# What a Homoserine Dehydrogenase Surface Asks of a Small Helical Binder

The target is a bacterial homoserine dehydrogenase, possibly one domain of it, an enzyme on the route to threonine and methionine.

Target sequence: MIIIDTALKKRQAEGKPVRVGMIGAGFMAQGIAIQMELYTQGMELVAIANRTLSKAIDVYQKAGHDHPTEVANLQELNRVIKDGGRAVTTDPFLICQAEGIDAVIEVTGAVDLGARIALESIENGKHIIMMNAETDGTIGPILKVRADKKGVVFTNADGDQPGVTLNLSVL

The binder is an 85-residue minibinder.

Starting binder sequence: DDDDDDEELEELMEEMERKFDEAEEEVDRQVERLEERAANGDISEEEYEKKLEGILIIASLYLIVINAPFMYRLLRILRRRRRRR

Structure prediction before any mutation:
Amino acid sequence: MIIIDTALKKRQAEGKPVRVGMIGAGFMAQGIAIQMELYTQGMELVAIANRTLSKAIDVYQKAGHDHPTEVANLQELNRVIKDGGRAVTTDPFLICQAEGIDAVIEVTGAVDLGARIALESIENGKHIIMMNAETDGTIGPILKVRADKKGVVFTNADGDQPGVTLNLSVL
Amino acid sequence: DDDDDDEELEELMEEMERKFDEAEEEVDRQVERLEERAANGDISEEEYEKKLEGILIIASLYLIVINAPFMYRLLRILRRRRRRR
Repeated sequence: MIIIDTALKKRQAEGKPVRVGMIGAGFMAQGIAIQMELYTQGMELVAIANRTLSKAIDVYQKAGHDHPTEVANLQELNRVIKDGGRAVTTDPFLICQAEGIDAVIEVTGAVDLGARIALESIENGKHIIMMNAETDGTIGPILKVRADKKGVVFTNADGDQPGVTLNLSVL
Repeated sequence: DDDDDDEELEELMEEMERKFDEAEEEVDRQVERLEERAANGDISEEEYEKKLEGILIIASLYLIVINAPFMYRLLRILRRRRRRR
């Protein structure tokens, strides 16, 4: 996709990479972190939230960051991101709230938590991608309306199944 | 055996190509719809630019997200082929 590559290269050249926060540290999160941090221009994975903190640390280490910084509140998270660091936390709502995060990836598969993360991310003006077809089927129309009003994009990518289609909420 | 692994590899690469092509088609459709809204005056120039960037950011993340399981499957096939050599 030439238009996507051009936009990311522009962001990289300007020193303004897309800053991403991820919620979840399972198998899919490992692959995403590796791809983003080691093989993608114009994007940075600046924070990972997971209930088990050591799994978030392990994901970063697999993606080439041996010493991510543990943060416990929004002020600490904002500082780490501003300093160009990588953060881990057990509180996913810090990811949704942080000033320096442009987009959120939700990959826990938890339906109720996923819905809250999506709404909070949209409320804070962040783009969001989820891997949870059940949440999309339940409150997807509401998320799409709210995302459009905020000028952000919501989509669901149930990426462990062949044939998953990209469904953009902007339009 | 080697013939089964070669066939599985080819099928995997075709599946990846199909998913990437489908994603590109969806991005094109959404950009076209967004351009129509701007041309009709339904959204401002500023809203158009913001939404266009959002489409591109999310499409990039989507491609990364769908790629992870394919890379895992690819690596498993390649490891099996190496063990047989």

The site is a largely greasy surface with charged edges. Its center includes the target's V20, M43, I105 and I129, with I32, Q35 and M36 close by. Around it lie charged residues such as R11, D148 and K150. In the starting model, binder helix 2 supplies most of the contacts and helix 1 adds a few.

The structures are computed, and so is every effect reported here: each rests on how a structure prediction model rates the interface, not on a measurement. Each trial alters the best design so far, called the template.

## Trial 1: I64Y

Predicted binding of this binder to the target, given I64Y, drops. The template stays as it was. I64, on helix 2, sits against the target's I32, Q35, M36 and T40. Y64 keeps Q35 and T40, adds M43 and a hydrogen bond to T40, but loses I32 and M36. The likely reason is that a larger, more polar side chain suits this greasy spot less well.

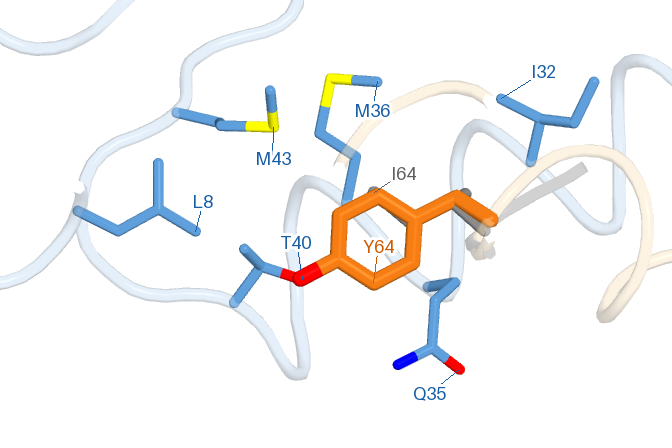
Close-up of I64Y, with the old side chain in gray, the new one in orange and target residues, including I32, Q35, M36, T40 and M43, in blue. Here and below, any dashes link polar atoms that lie close in one sampled model; the text follows the consensus of the predictions, so the two can differ.

## Trial 2: E11L

Due to E11L, the modelled interaction is undisturbed, and the change is not carried forward. Position 11, on helix 1, has no steady target contact as glutamate or as leucine. Small gains appear elsewhere, from binder E22 to the target's T165 and from binder A68 to I32. A residue this far from the target probably has little to offer it, whatever its chemistry.

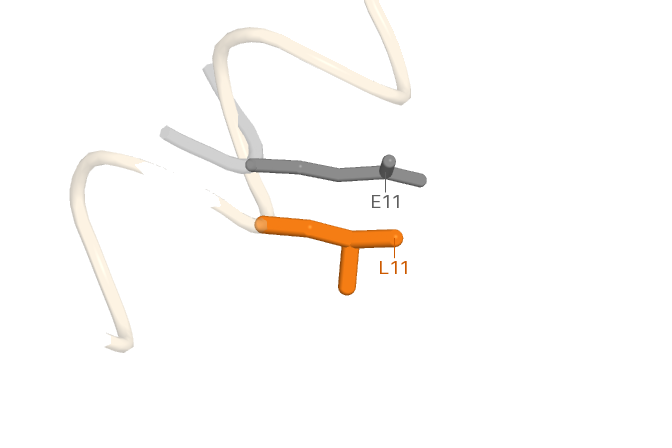
Close-up of E11L, where no target residue is close enough to be drawn.

## Trial 3: E53D, L61D and V65T

Relative to the template, E53D, L61D and V65T together greatly weaken the predicted association with the target. The template is kept. All three sit on helix 2. E53 forms a salt bridge with the target's R11, L61 lies among V20, M43, I105 and I129, and V65 meets I129, M131 and A157. The model places none of the replacements with confidence. Putting the charge of L61D among greasy residues is a plausible cause, but the trial cannot separate the three.

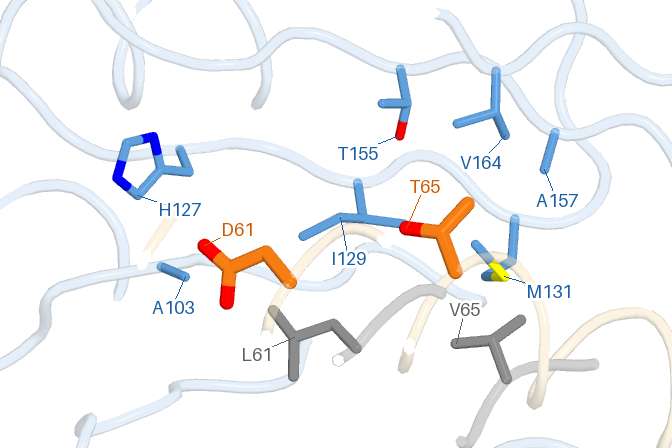
Close-up of L61D and V65T, with target residues including I129, M131 and A157.

## Trial 4: A23S and Q30T

According to the structural model, A23S and Q30T leave predicted binding to the target unaffected, so neither is adopted. Both positions are on helix 1. A23 has only marginal contact with the target's M1, and S23 adds an equally slight touch on L166. Q30 is marginal too, while T30 rests more firmly against L168 and L171. Elsewhere, binder E26 gains a hydrogen bond to the backbone of L168, and binder N67 loses one to Q35. These gains and losses may roughly cancel.

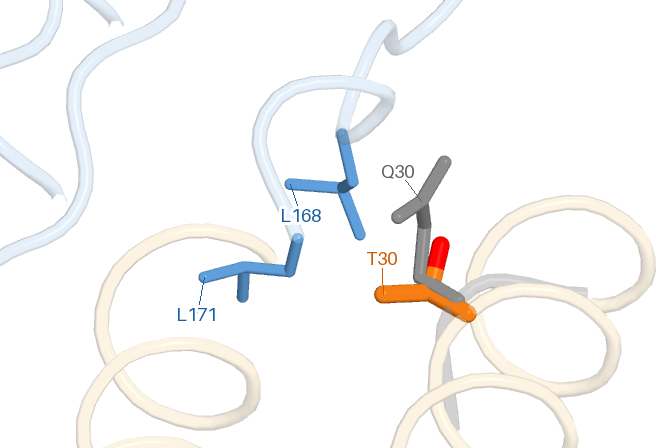
Close-up of Q30T, with target residues L168 and L171.

## Trial 5: Y62M and I64F

Interface quality for Y62M with I64F against the target: likely worse than that of the template, which therefore remains. Y62, on helix 2, touches the target's I129 and A157, whereas M62 reaches L166 instead. F64 keeps Q35, M36 and T40 and gains M43, but loses I32. Phenylalanine is greasy yet bulkier than isoleucine, so size may be part of the problem at 64. The share owed to Y62M is unknown.

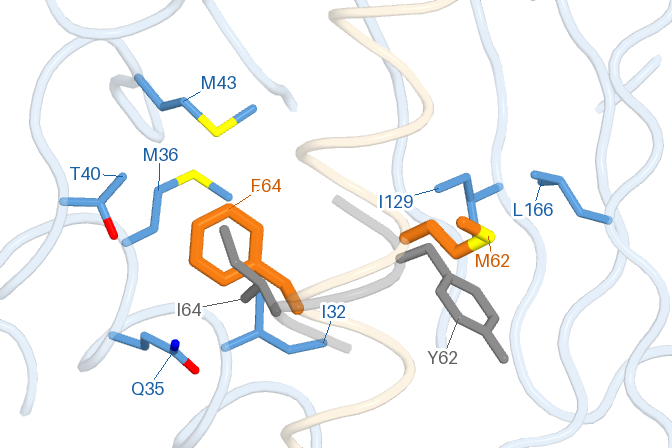
Close-up of I64F and Y62M, with target residues including Q35, M36, M43, I129 and L166.

## Trial 6: R37E, S60W and Y62S

R37E, S60W and Y62S vs. the template (predicted binding): advantage to the template, which carries on. R37, on helix 1, forms a salt bridge with the target's D148, and E37 has no steady contact. On helix 2, S60 sits against M43, while W60 spreads over I4, L8, T40 and M43. S62 keeps only slight contact around I129. The binder also settles differently on the target. Reversing the charge opposite D148 probably hurts, though the other two changes may matter as much.

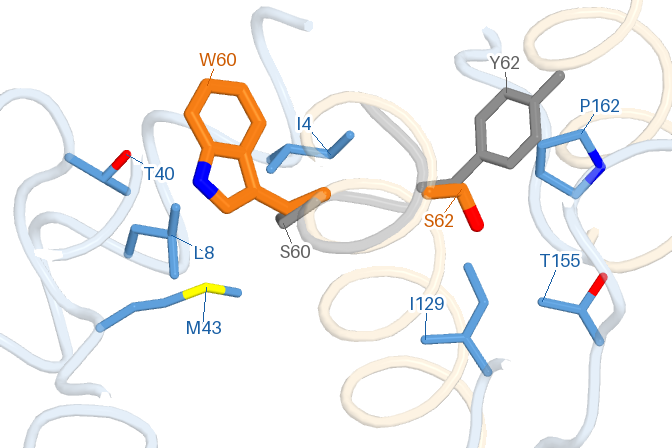
Close-up of Y62S and S60W, with target residues including I4, L8, M43 and I129.

## Trial 7: E47H and V65I

Predicted binding of this binder to the target, given E47H and V65I, rises. Both changes enter the template. E47, near the start of helix 2, has no steady contact, but H47 lies against the target's K150 and G151. I65 keeps V65's contacts with I129 and M131 and exchanges A157 for I32. Binder K50 also gains a hydrogen bond to the backbone of G125. Isoleucine's extra greasy bulk may help at 65, but the pair was tried together and the credit cannot be divided.

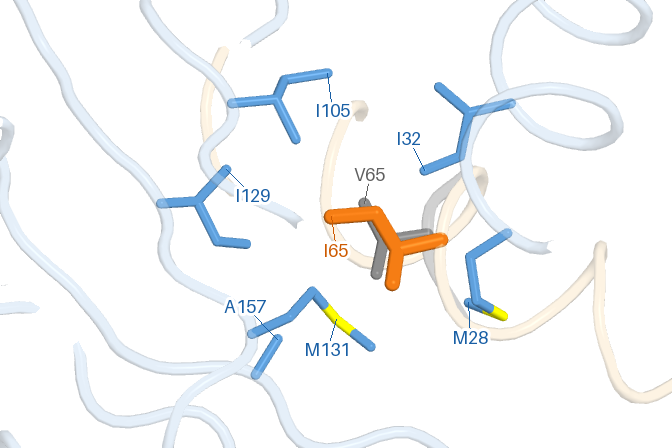
Close-up of V65I, with target residues including I32, I129, M131 and A157.

## Trial 8: E26Y, L63Q and I65M

Due to E26Y, L63Q and I65M, the modelled interaction is undermined. The template stays put. E26, on helix 1, touches the target's L166 and L168, while Y26 turns to Q161. On helix 2, L63 meets M1, but Q63 has only a slight contact with I4. M65 keeps I32, I129 and M131 and adds L166. The pose shifts, and binder E24 loses M1. Swapping greasy L63 for polar glutamine may contribute, although no single change can be blamed.

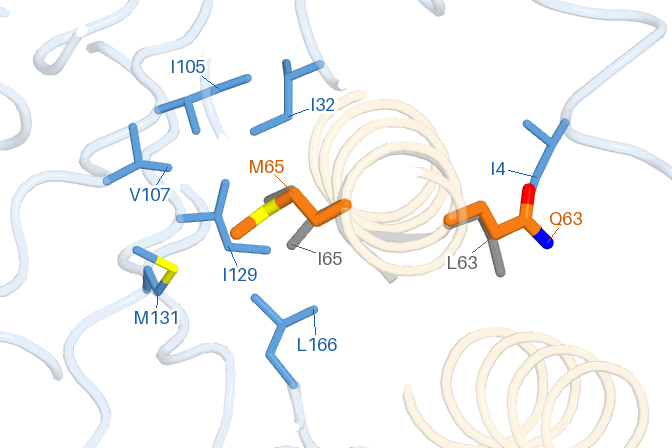
Close-up of I65M and L63Q, with target residues including I4, I32, I129, M131 and L166.

## Trial 9: E53P and Y62I

Relative to the template, E53P and Y62I greatly weaken the predicted association with the target, and neither is kept. P53 loses the salt bridge between E53 and the target's R11. Y62 now touches I129, A157 and L166, but I62 has only a faint contact with I129. The bridge from binder R37 to D148 disappears too. Proline tends to disrupt a helix, which may explain much of the damage, though Y62I could add to it.

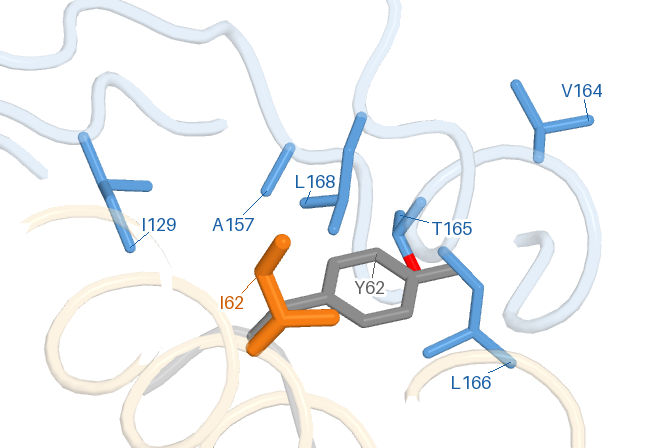
Close-up of Y62I, with target residues including I129, A157 and L166.

## Trial 10: R33Q, L56Q and L61A

According to the structural model, R33Q, L56Q and L61A decrease predicted binding to the target. The template is unchanged. R33, on helix 1, has no steady contact, and Q33 only a slight one with the target's L171. On helix 2, Q56 sits against A7, where L56 had light contacts with I3, I4 and A7. A61 keeps only traces of L61's contacts with M43, I105 and I129, and loses V20. Lost greasy bulk is the likeliest reason, shared in unknown proportion.

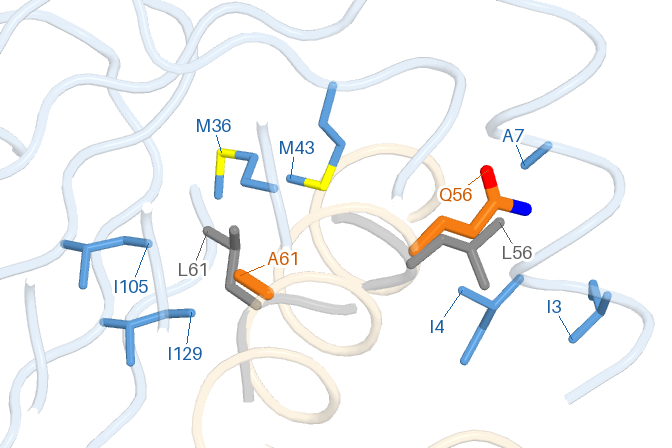
Close-up of L61A and L56Q, with target residues including I3, A7, M43, I105 and I129.

## Trial 11: P69Q

Interface quality for P69Q against the target: likely better than that of the template, so Q69 is carried forward. This change stands alone, so the gain belongs to it. Position 69 is near the end of helix 2, and proline and glutamine both sit against the target's M28. The contacts therefore do not explain the improvement.

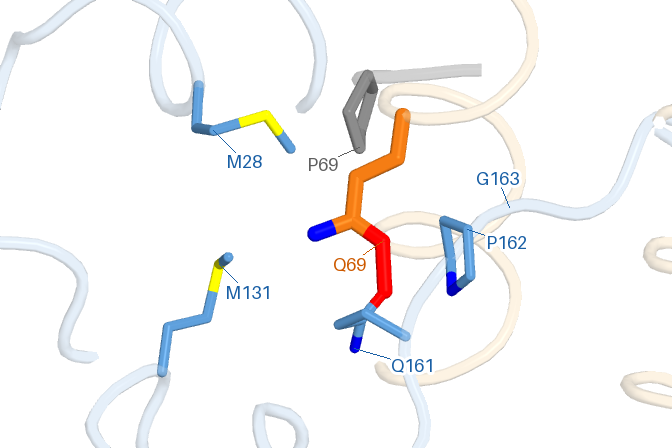
Close-up of P69Q, with target residues including M28, M131 and Q161.

## Trial 12: K19E, H47Y and Y62E

K19E, H47Y and Y62E vs. the template (predicted binding): a tie, and the template is retained. K19, on helix 1, touches the target's P162 and V164, while E19 has no steady contact. H47 sits against G151. Y47 keeps that contact and adds D148, with hydrogen bonds to its side chain and backbone. E62 meets I129 where Y62 met A157. The new bonds at 47 may offset losses elsewhere.

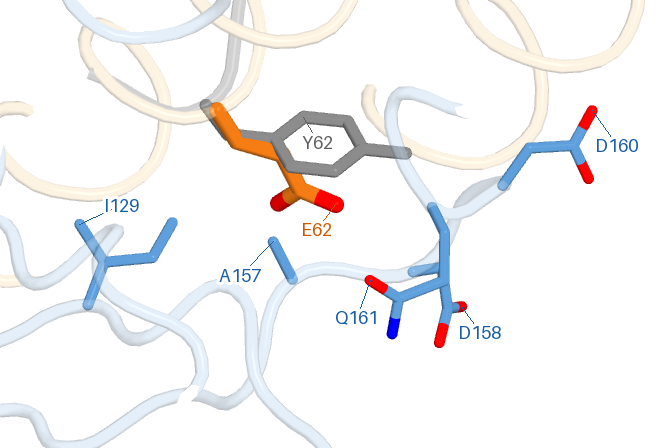
Close-up of Y62E, with target residues including I129, A157 and D158.

## Trial 13: D28E, S60A and A68V

Predicted binding of this binder to the target, given D28E, S60A and A68V, rises. All three join the template. Position 28, on helix 1, has no steady contact before or after. On helix 2, A60 keeps S60's contact with the target's M43, and V68 holds A68's contacts with G31 and I32 while adding M28. The larger greasy side chain at 68 is a reasonable explanation, but the trial does not isolate it.

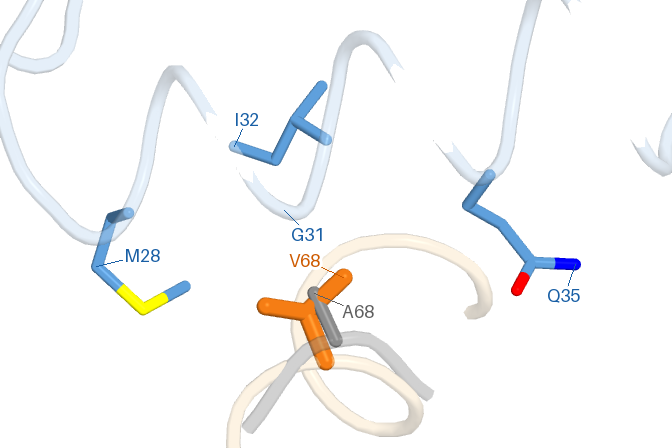
Close-up of A68V, with target residues M28, G31, I32 and Q35.

## Trial 14: E11L, E15M and K51R

Due to E11L, E15M and K51R, the modelled interaction is undisturbed, and the template does not change. On helix 1, position 11 again has no steady contact, and M15 loses E15's slight touch on the target's P162. On helix 2, K51 and R51 both sit against D148 and G151 and form a salt bridge with D148. Keeping the positive charge probably preserves the main interaction there.

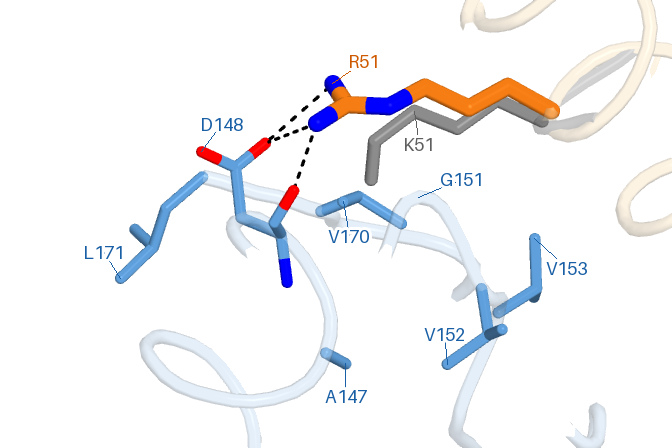
Close-up of K51R, with target residues including D148, G151 and V170.

## Trial 15: H47E, E53D and Q69R

Relative to the template, H47E, E53D and Q69R do not alter the predicted association with the target, so none is adopted. E47 loses H47's contacts with the target's K150 and G151. D53 keeps the salt bridge with R11. R69 holds M28 and adds M131, D158, G159 and D160, plus a hydrogen bond to the backbone of A157. Binder R37, however, loses its bridge to D148. The new contacts at 69 may be balanced by losses elsewhere.

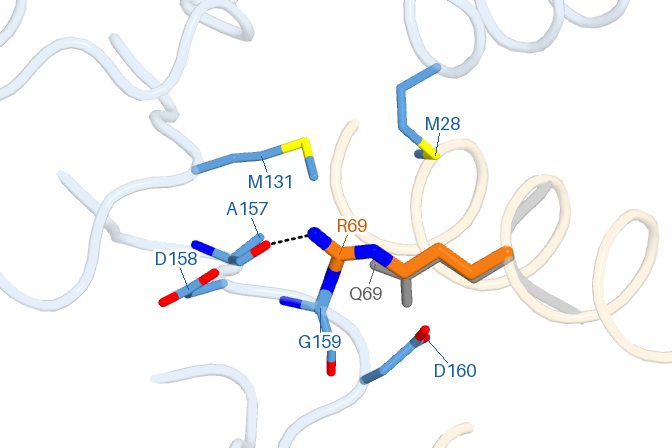
Close-up of Q69R, with target residues including M28, A157, D158, G159 and D160.

## The final design

The best design is the template left by trial 13. It differs from the start by D28E, E47H, S60A, V65I, A68V and P69Q, and is predicted to bind far better, through an interface modelled with confidence.

Final binder sequence: DDDDDDEELEELMEEMERKFDEAEEEVERQVERLEERAANGDISEEHYEKKLEGILIIAALYLIIINVQFMYRLLRILRRRRRRR

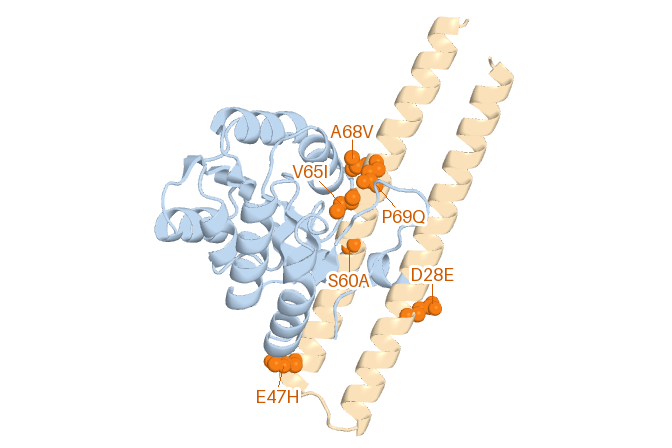
The whole final complex, with the target in pale blue, the binder in pale orange and the side chains that differ from the start as orange spheres.

## What this target wants from a binder

The predictions favor a greasy stripe along binder helix 2. Leucine looks best kept at 61, facing the target's V20, M43 and I129: aspartate and alanine both appeared in weaker designs, though always with other changes. Isoleucine is favored at 65, with similar doubt. At 64 the evidence is firmer, since tyrosine alone lowered predicted binding, and phenylalanine also fared worse in a pair. Near M43, position 60 seems to suit a small side chain such as alanine better than tryptophan. Valine at 68 and glutamine at 69 belong to the best design, but only the glutamine was tested alone.

Charge matters at the edges. An acid at 53 can pair with the target's R11, and a lysine or arginine at 51 with D148. Arginine at 37 can also reach D148, though one design lost that bridge without a predicted penalty. Position 62 is less clear: methionine, serine and isoleucine came with losses, yet glutamate came with a tie.

The predictions advise against charge or lost bulk at 61, aromatic rings at 64 and proline within helix 2 at 53. Position 11, far from the target, offers little to gain.